Q: Let's start with the sequences. The target is an anti-sigma factor antagonist from Kibdelosporangium phytohabitans, perhaps one domain of it.
Target: MKQLLRIAAGQVRAAWVLSVAGEIDLSTVDQLDKAVVAAVNEAAGGLVVLDLTEVTFLSSNGMASLLQGNELAATAGIDVRVVVAASGAVRRALEITGLMEFLAIYPTLSDALTL
The binder is an antibody Fv, a heavy and a light variable domain.
Starting design, VH and VL: VH: QVQLQQSGPEVVKPGASVKMSCKASGYTFTDYAMHWVRQKPGQGLDWIGYINPEDGDTDYDEKFKGKATLTSDTSTSTAYMELSSLRSEDTAVYYCARNASKFIDVGPLFYWGQGTLVTVSS VL: DIVMTQSPDSLAVSLGERVTMNCKSSQSLYDEEDELNFLAWYQQKPGQSPKLLIYWVVIRESGVPDRFSGSGSGTDFTLTISSVQAEDVAVYYCQQFYSLITFGGGTKLEIK

The predicted pose of the binder on its target:
Amino acid sequence: MKQLLRIAAGQVRAAWVLSVAGEIDLSTVDQLDKAVVAAVNEAAGGLVVLDLTEVTFLSSNGMASLLQGNELAATAGIDVRVVVAASGAVRRALEITGLMEFLAIYPTLSDALTL
Amino acid sequence: QVQLQQSGPEVVKPGASVKMSCKASGYTFTDYAMHWVRQKPGQGLDWIGYINPEDGDTDYDEKFKGKATLTSDTSTSTAYMELSSLRSEDTAVYYCARNASKFIDVGPLFYWGQGTLVTVSS
Amino acid sequence: DIVMTQSPDSLAVSLGERVTMNCKSSQSLYDEEDELNFLAWYQQKPGQSPKLLIYWVVIRESGVPDRFSGSGSGTDFTLTISSVQAEDVAVYYCQQFYSLITFGGGTKLEIK
């Protein structure tokens, strides 16, 4: 049985933070896409932080969604920072696919909120 | 920007060897494997092999073992391929292409050179 | 070696038509450890170098129009162009990178 994707949003200092938990795959990416669009619209301060530290699986469709969201934000003049633990399945997925080069990756939420 | 600039066309006789180059810029050369691909006139793509410039590690498609030799020079950010004992069927365009990820040597090929035409004629 | 078979060899369509082309591998390209399918698609226009179009089945390379999409898993993969444009005239190659690299034979797309 697939777990539901859970997304919480809120302002933390100057950033609009999306806290994501569960699995990001074909069945859940639409929920993530909608949340990213909303975050870009809410980020008056110009920064969105995508906290993926509670994500347990990230599929190819999930990775395509992250890139699309990153491009959407860039077009709107919004910076996106992505929090991914220093090890684990999500980090490995981003490493082997070659996406680390295209996303601003931080190991902790604290790091992503600095400056 | 990432750029791969390949050496110019070569016309050689059967039995000769040729060494072509692929100069990389816009990224850290030693971080990514460099791949080579052959395309004969009017035909599809044939993968030749890769070299990891960090440690010189190589691997080849079976049909190019003994035919192609891949090397690199990290001081000039240049990858090389030498083809030996050339025959008319080796007439082709040869591309270099950079691997997508620095964490694995074999993957999608993000950036391609313009190709080097090698013509083997008697 | 993993053999990659593309179909059809060529096709001619009218502008604006939806196009699908198929790529089949002789072995599964799905890796259970990483839960990824090791497949990419390339476009090669006449007189040009190949250009990465889609990688890991579904991820579009930067600058690739959203009319291009990929799907499939295991041994069967599809490239779709939702509304063909004149600039889409090219040969399309699939590529496996599960065990070294093998390209398919290509599908040539023409405009009627």
How does it sit?

A: First, a caution: structures and binding effects here are all computed, not measured, and may be mistaken. Binder residues carry H: or L:, residues without a prefix are the target's, and numbering simply runs along each chain.

The modelled site is mostly helical: S60 to Q68, then R92 to F102, plus F57 and G98 in loops. CDR-H3 covers the second stretch. H:R98 forms a salt bridge with E101, H:S101 hydrogen-bonds to the backbone of E95, H:F103 lies against E95, H:I104 against I96 and H:F110 against F102. In CDR-L1, L:D34 pairs with R92, L:E35 touches F57 and L:L36 covers I96 and T97. L:Y55 meets L99, L:W56 binds S60 and T97, and L:V58 and L:I59 rest on S60, N61 and A64.

Q: The first edit is H:P108S, in CDR-H3. The proline has no steady contact with the target. I'd welcome your opinion on whether H:P108S pushes the affinity of the binder up or down.

A: Down, by a large predicted margin, so the starting design stays the current lead. The model finds no trustworthy pose for the serine version, so there are no new contacts to read. Proline restricts a backbone and serine frees it, so the loop's shape may suffer, but that is inference.

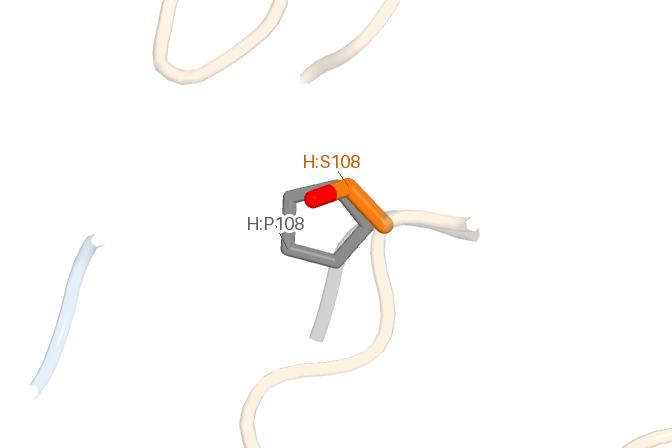
Close-up of H:P108S, old side chain gray and new one orange; no target residue (blue) is close enough to be drawn. In every panel, a dashed line is a polar contact in that particular model; only those that persist from model to model count as bonds in the text.

Q: Next, H:F110T and L:V58A together. H:F110, in CDR-H3, touches F102; L:V58, in CDR-L2, touches S60 and N61. Is binding gained or reduced with this pair?

A: Reduced, and heavily, according to the prediction. The lead is unchanged. Again the pose is too uncertain to show what either new residue does. Both replacements are smaller, and threonine gives up an aromatic ring, so lost apolar contact is a plausible cause. The pair can't say which edit matters more.

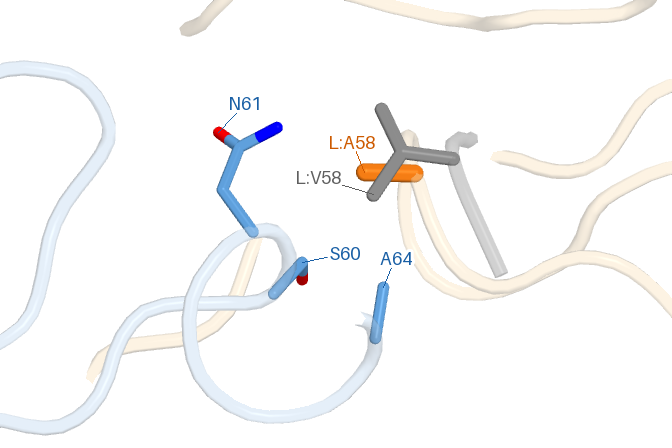
Close-up of L:V58A, with target residues S60, N61 and A64.

Q: Now H:Y32W with L:L36G. H:Y32, in CDR-H1, only grazes E101, while L:L36, in CDR-L1, covers I96 and T97. Label the H:Y32W, L:L36G variant as gain, loss, or neutral with respect to binding.

A: Loss, and a large one by prediction, so neither edit is kept. No reliable pose emerges. Glycine has no side chain with which to cover I96 and T97, which probably hurts, but the tryptophan's share is unknown.

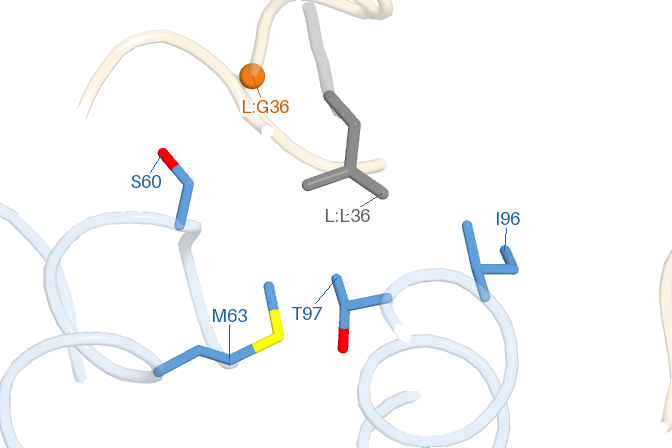
Close-up of L:L36G, with target residues S60, M63, I96 and T97.

Q: Then H:Y32S with H:I104V. The tyrosine grazes E101, and H:I104, in CDR-H3, sits against I96. Is this binder a worse binder after the two edits than the current lead is?

A: Yes, it is predicted to bind worse, though not drastically. The lead stands. H:S32 has no steady contact, H:V104 makes only slight contact with I96, and H:S101 loses its hydrogen bond to the backbone of E95. Both new side chains are smaller, which likely explains the thinner contact; their separate effects can't be told apart.

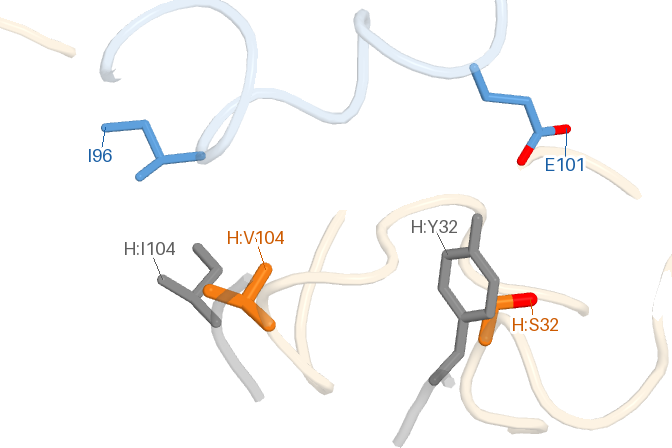
Close-up of H:I104V and H:Y32S, with target residues I96 and E101.

Q: The next design carries H:R98H and L:L36R. H:R98 holds the salt bridge with E101; L:L36 covers I96 and T97. Does this pair push the affinity up or down?

A: Down, with a large predicted drop, and the lead is retained. The pose is not dependable, so the new contacts are unknown. Histidine is shorter than arginine and mostly uncharged at neutral pH, so a weaker tie to E101 is likely. Arginine also puts charge where leucine met an apolar surface. Either could contribute.

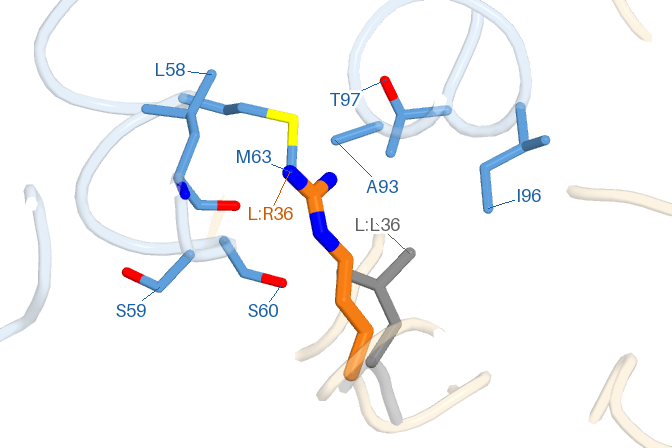
Close-up of L:L36R, laid onto the earlier design's pose, with target residues L58, S59, S60, M63, A93, I96 and T97.

Q: Consider H:F103Y with L:D34E. H:F103 lies against E95; L:D34 forms a salt bridge with R92 and also touches I96. Is binding gained or reduced?

A: Gained, in the prediction, and both edits carry forward into a new lead. H:Y103 still lies against E95, and L:E34 keeps both the salt bridge and the contact with I96. Glutamate preserves the negative charge that suits R92, but the listed contacts are unchanged and don't explain the improvement, nor which edit brings it.

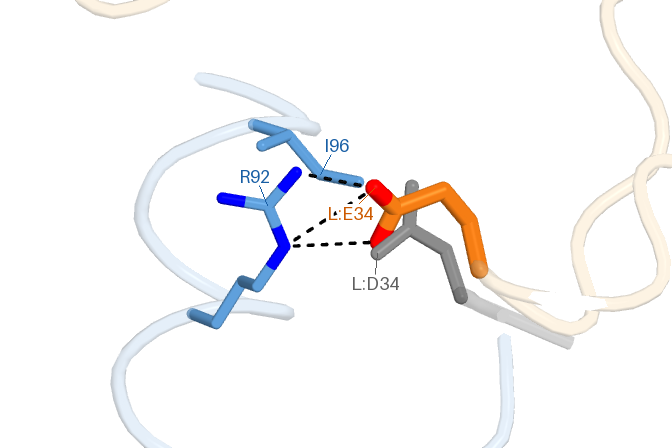
Close-up of L:D34E, with target residues R92 and I96.

Q: On that lead come H:N99I and L:E35Q. H:N99, in CDR-H3, has no steady contact; L:E35, in CDR-L1, touches F57. Gain, loss, or neutral?

A: Gain, as modelled, and the lead now includes both. H:I99 still has no steady contact, and L:Q35 still touches F57. Glutamine removes a charge beside an aromatic residue, which may help, but the contacts look the same and the two edits aren't separated.

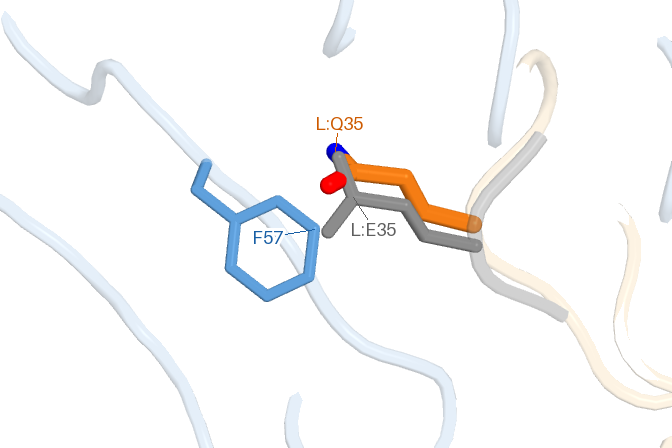
Close-up of L:E35Q, with target residue F57.

Q: L:L36Y comes alone. In the current lead, L:L36 touches I96. Is this a worse binder than the current lead?

A: Yes, it is predicted to bind worse, so leucine stays. Oddly, the tyrosine gains contacts: a hydrogen bond to the backbone of L58, and packing against S59, S60, A93 and I96. The contacts don't explain the loss. Perhaps the larger, more polar side chain has a cost they don't show.

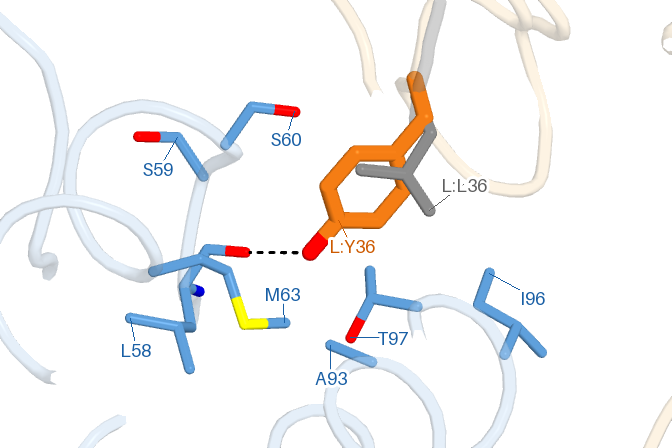
Close-up of L:L36Y, with target residues L58, S59, S60, M63, A93, I96 and T97.

Q: Another single edit: H:S101H, in CDR-H3, where the serine hydrogen-bonds to the backbone of E95. Does it push affinity up or down?

A: Down, and far down in the prediction; the serine is kept. H:H101 bonds instead to the backbone of T97 and touches T97 and G98. Meanwhile H:Y103 loses E95, and H:I104 and L:L36 both lose I96. The likely reason is size: the bulkier histidine seems to cost its neighbors their places.

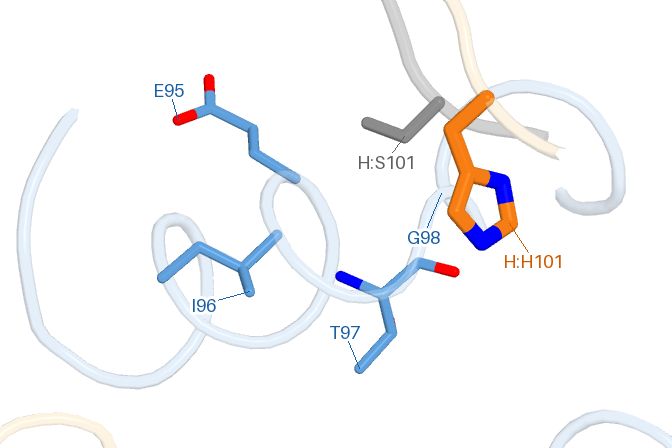
Close-up of H:S101H, with target residues E95, I96, T97 and G98.

Q: L:E61A is in CDR-L2, where the glutamate has no steady contact. Is binding gained or reduced with it?

A: Gained, by prediction, and the alanine joins the lead. It touches nothing on the target itself. Elsewhere, H:S101 adds a hydrogen bond to the backbone of I96, and L:I59 now reaches L99. The edit removes a negative charge, but how that would lead to these distant changes isn't clear.

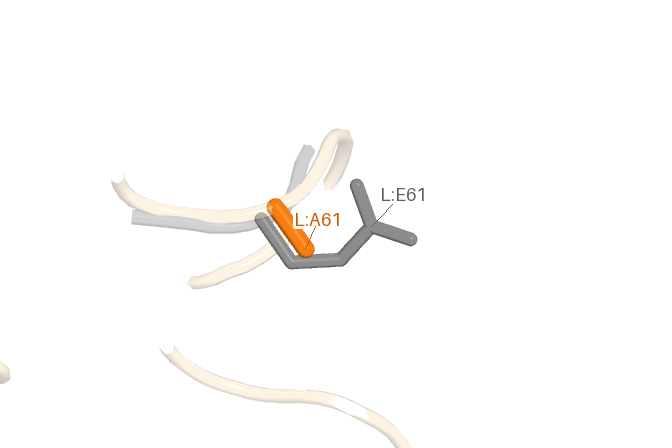
Close-up of L:E61A; no target residue is close enough to be drawn.

Q: Back to L:V58, which touches S60 and N61, this time as L:V58F alone. Gain, loss, or neutral?

A: Loss, in the model's view, of moderate size, so valine remains. The phenylalanine touches the same two residues, so the contacts don't account for the result. Its extra bulk may fit less comfortably there.

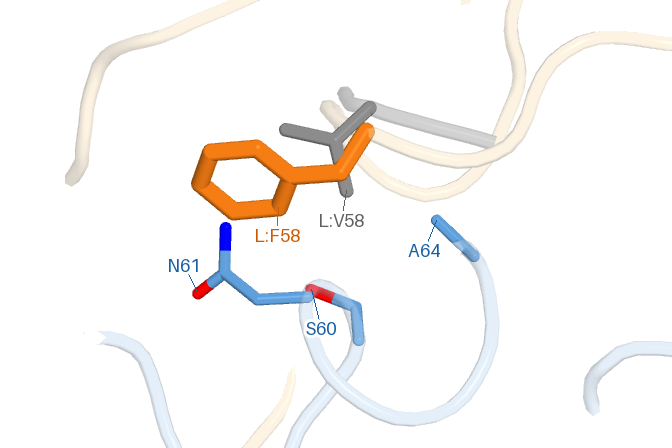
Close-up of L:V58F, with target residues S60, N61 and A64.

Q: H:Y32R now comes with L:V58A. In the current lead H:Y32 hydrogen-bonds to E101, and L:V58 still touches S60 and N61. Is the result a worse binder than the lead?

A: Yes, much worse by prediction, and both edits are dropped. H:R32 does form a salt bridge with E101, and L:W56 gains a hydrogen bond from its backbone to S60. But L:A58 makes only faint contact with S60, N61 and A64, and L:I59 loses L99. Alanine's smaller apolar surface is a likely contributor, though the arginine can't be cleared.

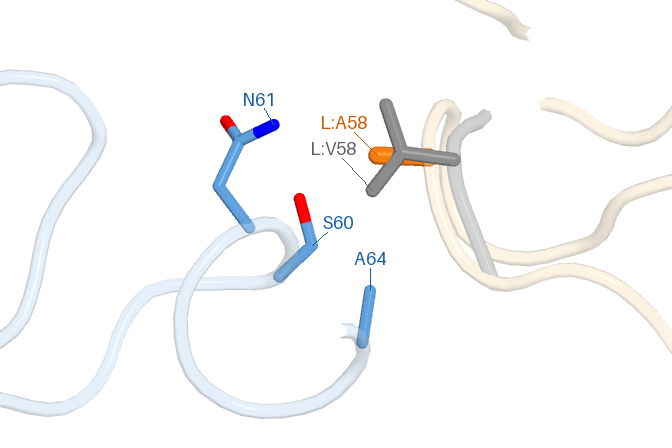
Close-up of L:V58A, with target residues S60, N61 and A64.

Q: Two residues without steady contacts change next: H:D105K in CDR-H3 and L:L39F in CDR-L1. Does the pair push affinity up or down?

A: Up, the prediction says, and both enter the lead. Neither new residue touches the target steadily, but L:L36 regains its contact with T97. The lysine reverses a charge near a target surface that includes E95 and E101, which might help at a distance. The phenylalanine could matter equally.

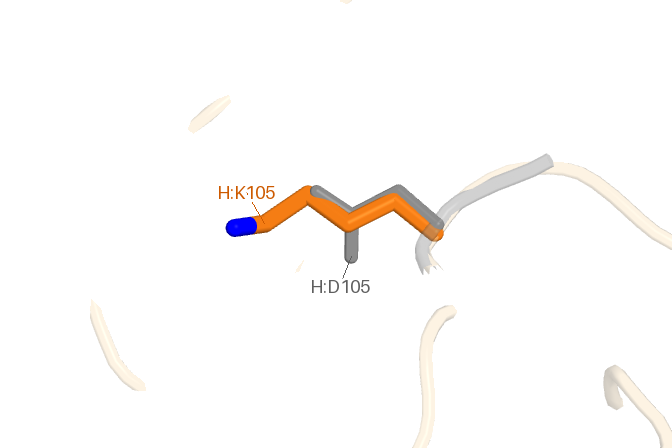
Close-up of H:D105K; no target residue is close enough to be drawn.

Q: H:R98E and H:S101I alter CDR-H3 together. The arginine holds E101; the serine hydrogen-bonds to the backbone of E95 and I96. Is binding gained or reduced?

A: Reduced, with a severe predicted loss, so the lead is untouched. H:E98 has no steady contact, and H:I101 touches T97 and G98 without the hydrogen bonds. H:I104 and L:E34 lose I96, and H:F110 loses F102. Glutamate facing E101 should repel it, and isoleucine can't hydrogen-bond through its side chain. Both probably hurt, in unknown proportion.

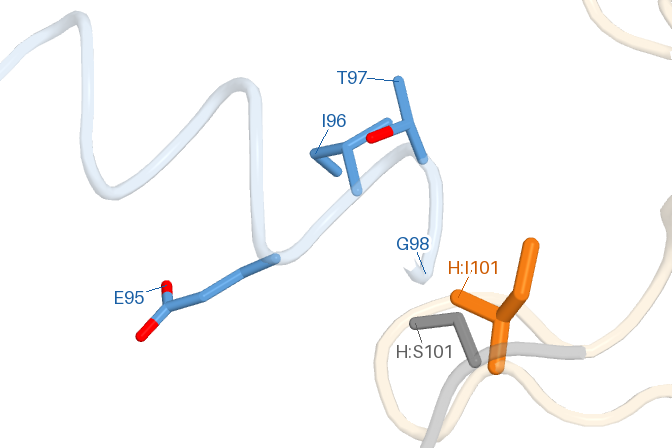
Close-up of H:S101I, with target residues E95, I96, T97 and G98.

Q: Now H:Y32F with H:I104S. The tyrosine hydrogen-bonds to E101, and the isoleucine covers I96. Gain, loss, or neutral?

A: Loss, predicted to be clear but not extreme; the lead holds. H:F32 touches E101 but lacks the hydroxyl for a hydrogen bond, and H:S104 scarcely meets I96. H:A100 gains F102, while H:S101 loses its bond to the backbone of I96 and L:I59 loses L99. Serine is small and polar, a poor match for I96, but the effects remain joined.

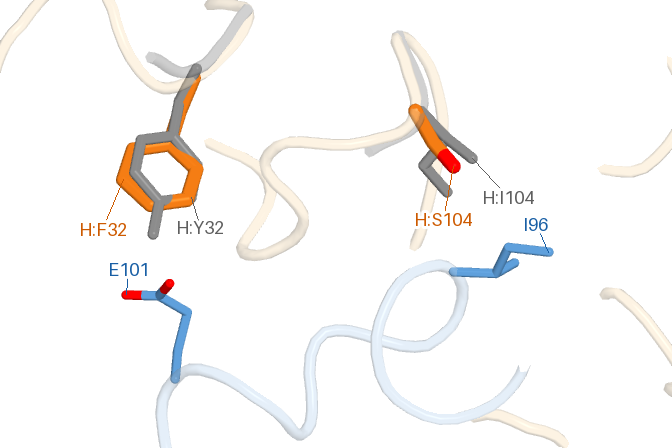
Close-up of H:Y32F and H:I104S, with target residues I96 and E101.

Q: H:R98N is paired with L:Y55D. The arginine holds E101; L:Y55, a framework residue beside CDR-L2, covers L99. Is this a worse binder than the current lead?

A: Yes, far worse by prediction, and neither edit is adopted. Both new residues lack steady contacts. L:L36 loses T97, L:W56 loses its hydrogen bond to the backbone of T97, and L:I59 loses L99. Asparagine has no charge to offer E101, and aspartate is a poor partner for apolar L99, so either may be to blame.

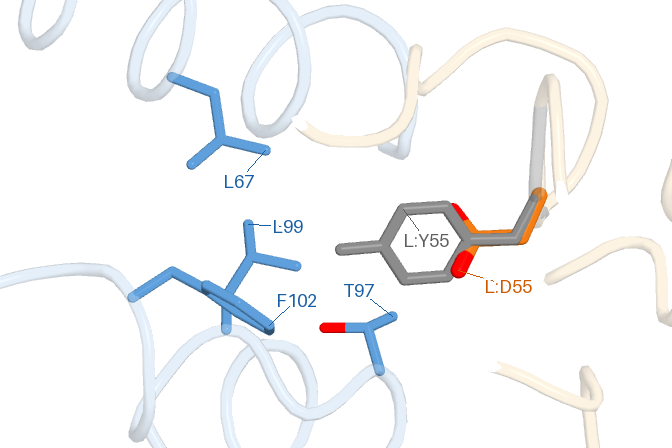
Close-up of L:Y55D, with target residues L67, T97, L99 and F102.

Q: So which design is best overall?

A: The lead after H:D105K and L:L39F. It carries H:N99I, H:F103Y, H:D105K, L:D34E, L:E35Q, L:L39F and L:E61A, and is predicted to bind far better than the start.
Best design, VH and VL: VH: QVQLQQSGPEVVKPGASVKMSCKASGYTFTDYAMHWVRQKPGQGLDWIGYINPEDGDTDYDEKFKGKATLTSDTSTSTAYMELSSLRSEDTAVYYCARIASKYIKVGPLFYWGQGTLVTVSS VL: DIVMTQSPDSLAVSLGERVTMNCKSSQSLYDEEEQLNFFAWYQQKPGQSPKLLIYWVVIRASGVPDRFSGSGSGTDFTLTISSVQAEDVAVYYCQQFYSLITFGGGTKLEIK

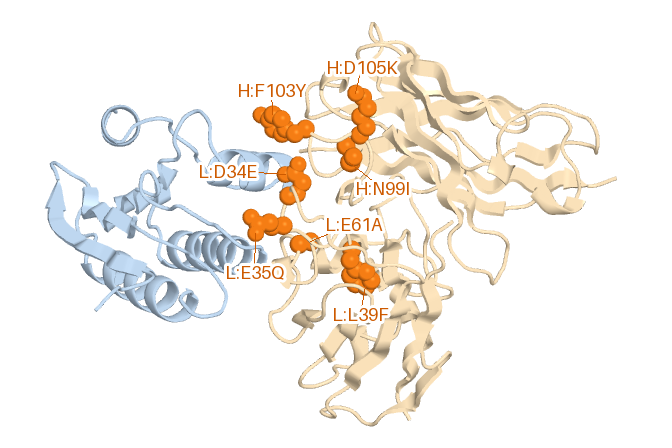
The whole final complex, target pale blue and binder pale orange, with the side chains that differ from the start as orange spheres.

Q: What does this target want from a binder?

A: The predictions favor charge where the target has the opposite charge. H:98 should stay arginine for E101: histidine, glutamate and asparagine all fall in heavily losing pairs. At L:34, an acid suits R92, and glutamate sits in the winning pair.

They favor apolar side chains over I96, T97, L99 and F102. Leucine at L:36 is best supported, since tyrosine loses even alone. Isoleucine at H:104, phenylalanine at H:110 and tyrosine at L:55 are also favored, though their replacements were only tried in pairs. Valine suits L:58: phenylalanine alone is worse, and alanine appears only in losing pairs.

H:101 wants a small side chain that can hydrogen-bond to the backbone of E95 and I96; histidine alone is costly. H:32 is best left as tyrosine, near E101, though no replacement was tested by itself. H:P108 deserves protection despite touching nothing.

Finally, residues off the contact surface are worth exploring. L:E61A helps alone in the prediction, while H:N99I, H:D105K and L:L39F appear in winning pairs whose credit stays shared. What to avoid is acid facing E101, polar or shrunken side chains over the apolar patch, and bulk at H:101 or L:58. A new contact is no guarantee either: L:L36Y gains several and is still predicted to lose.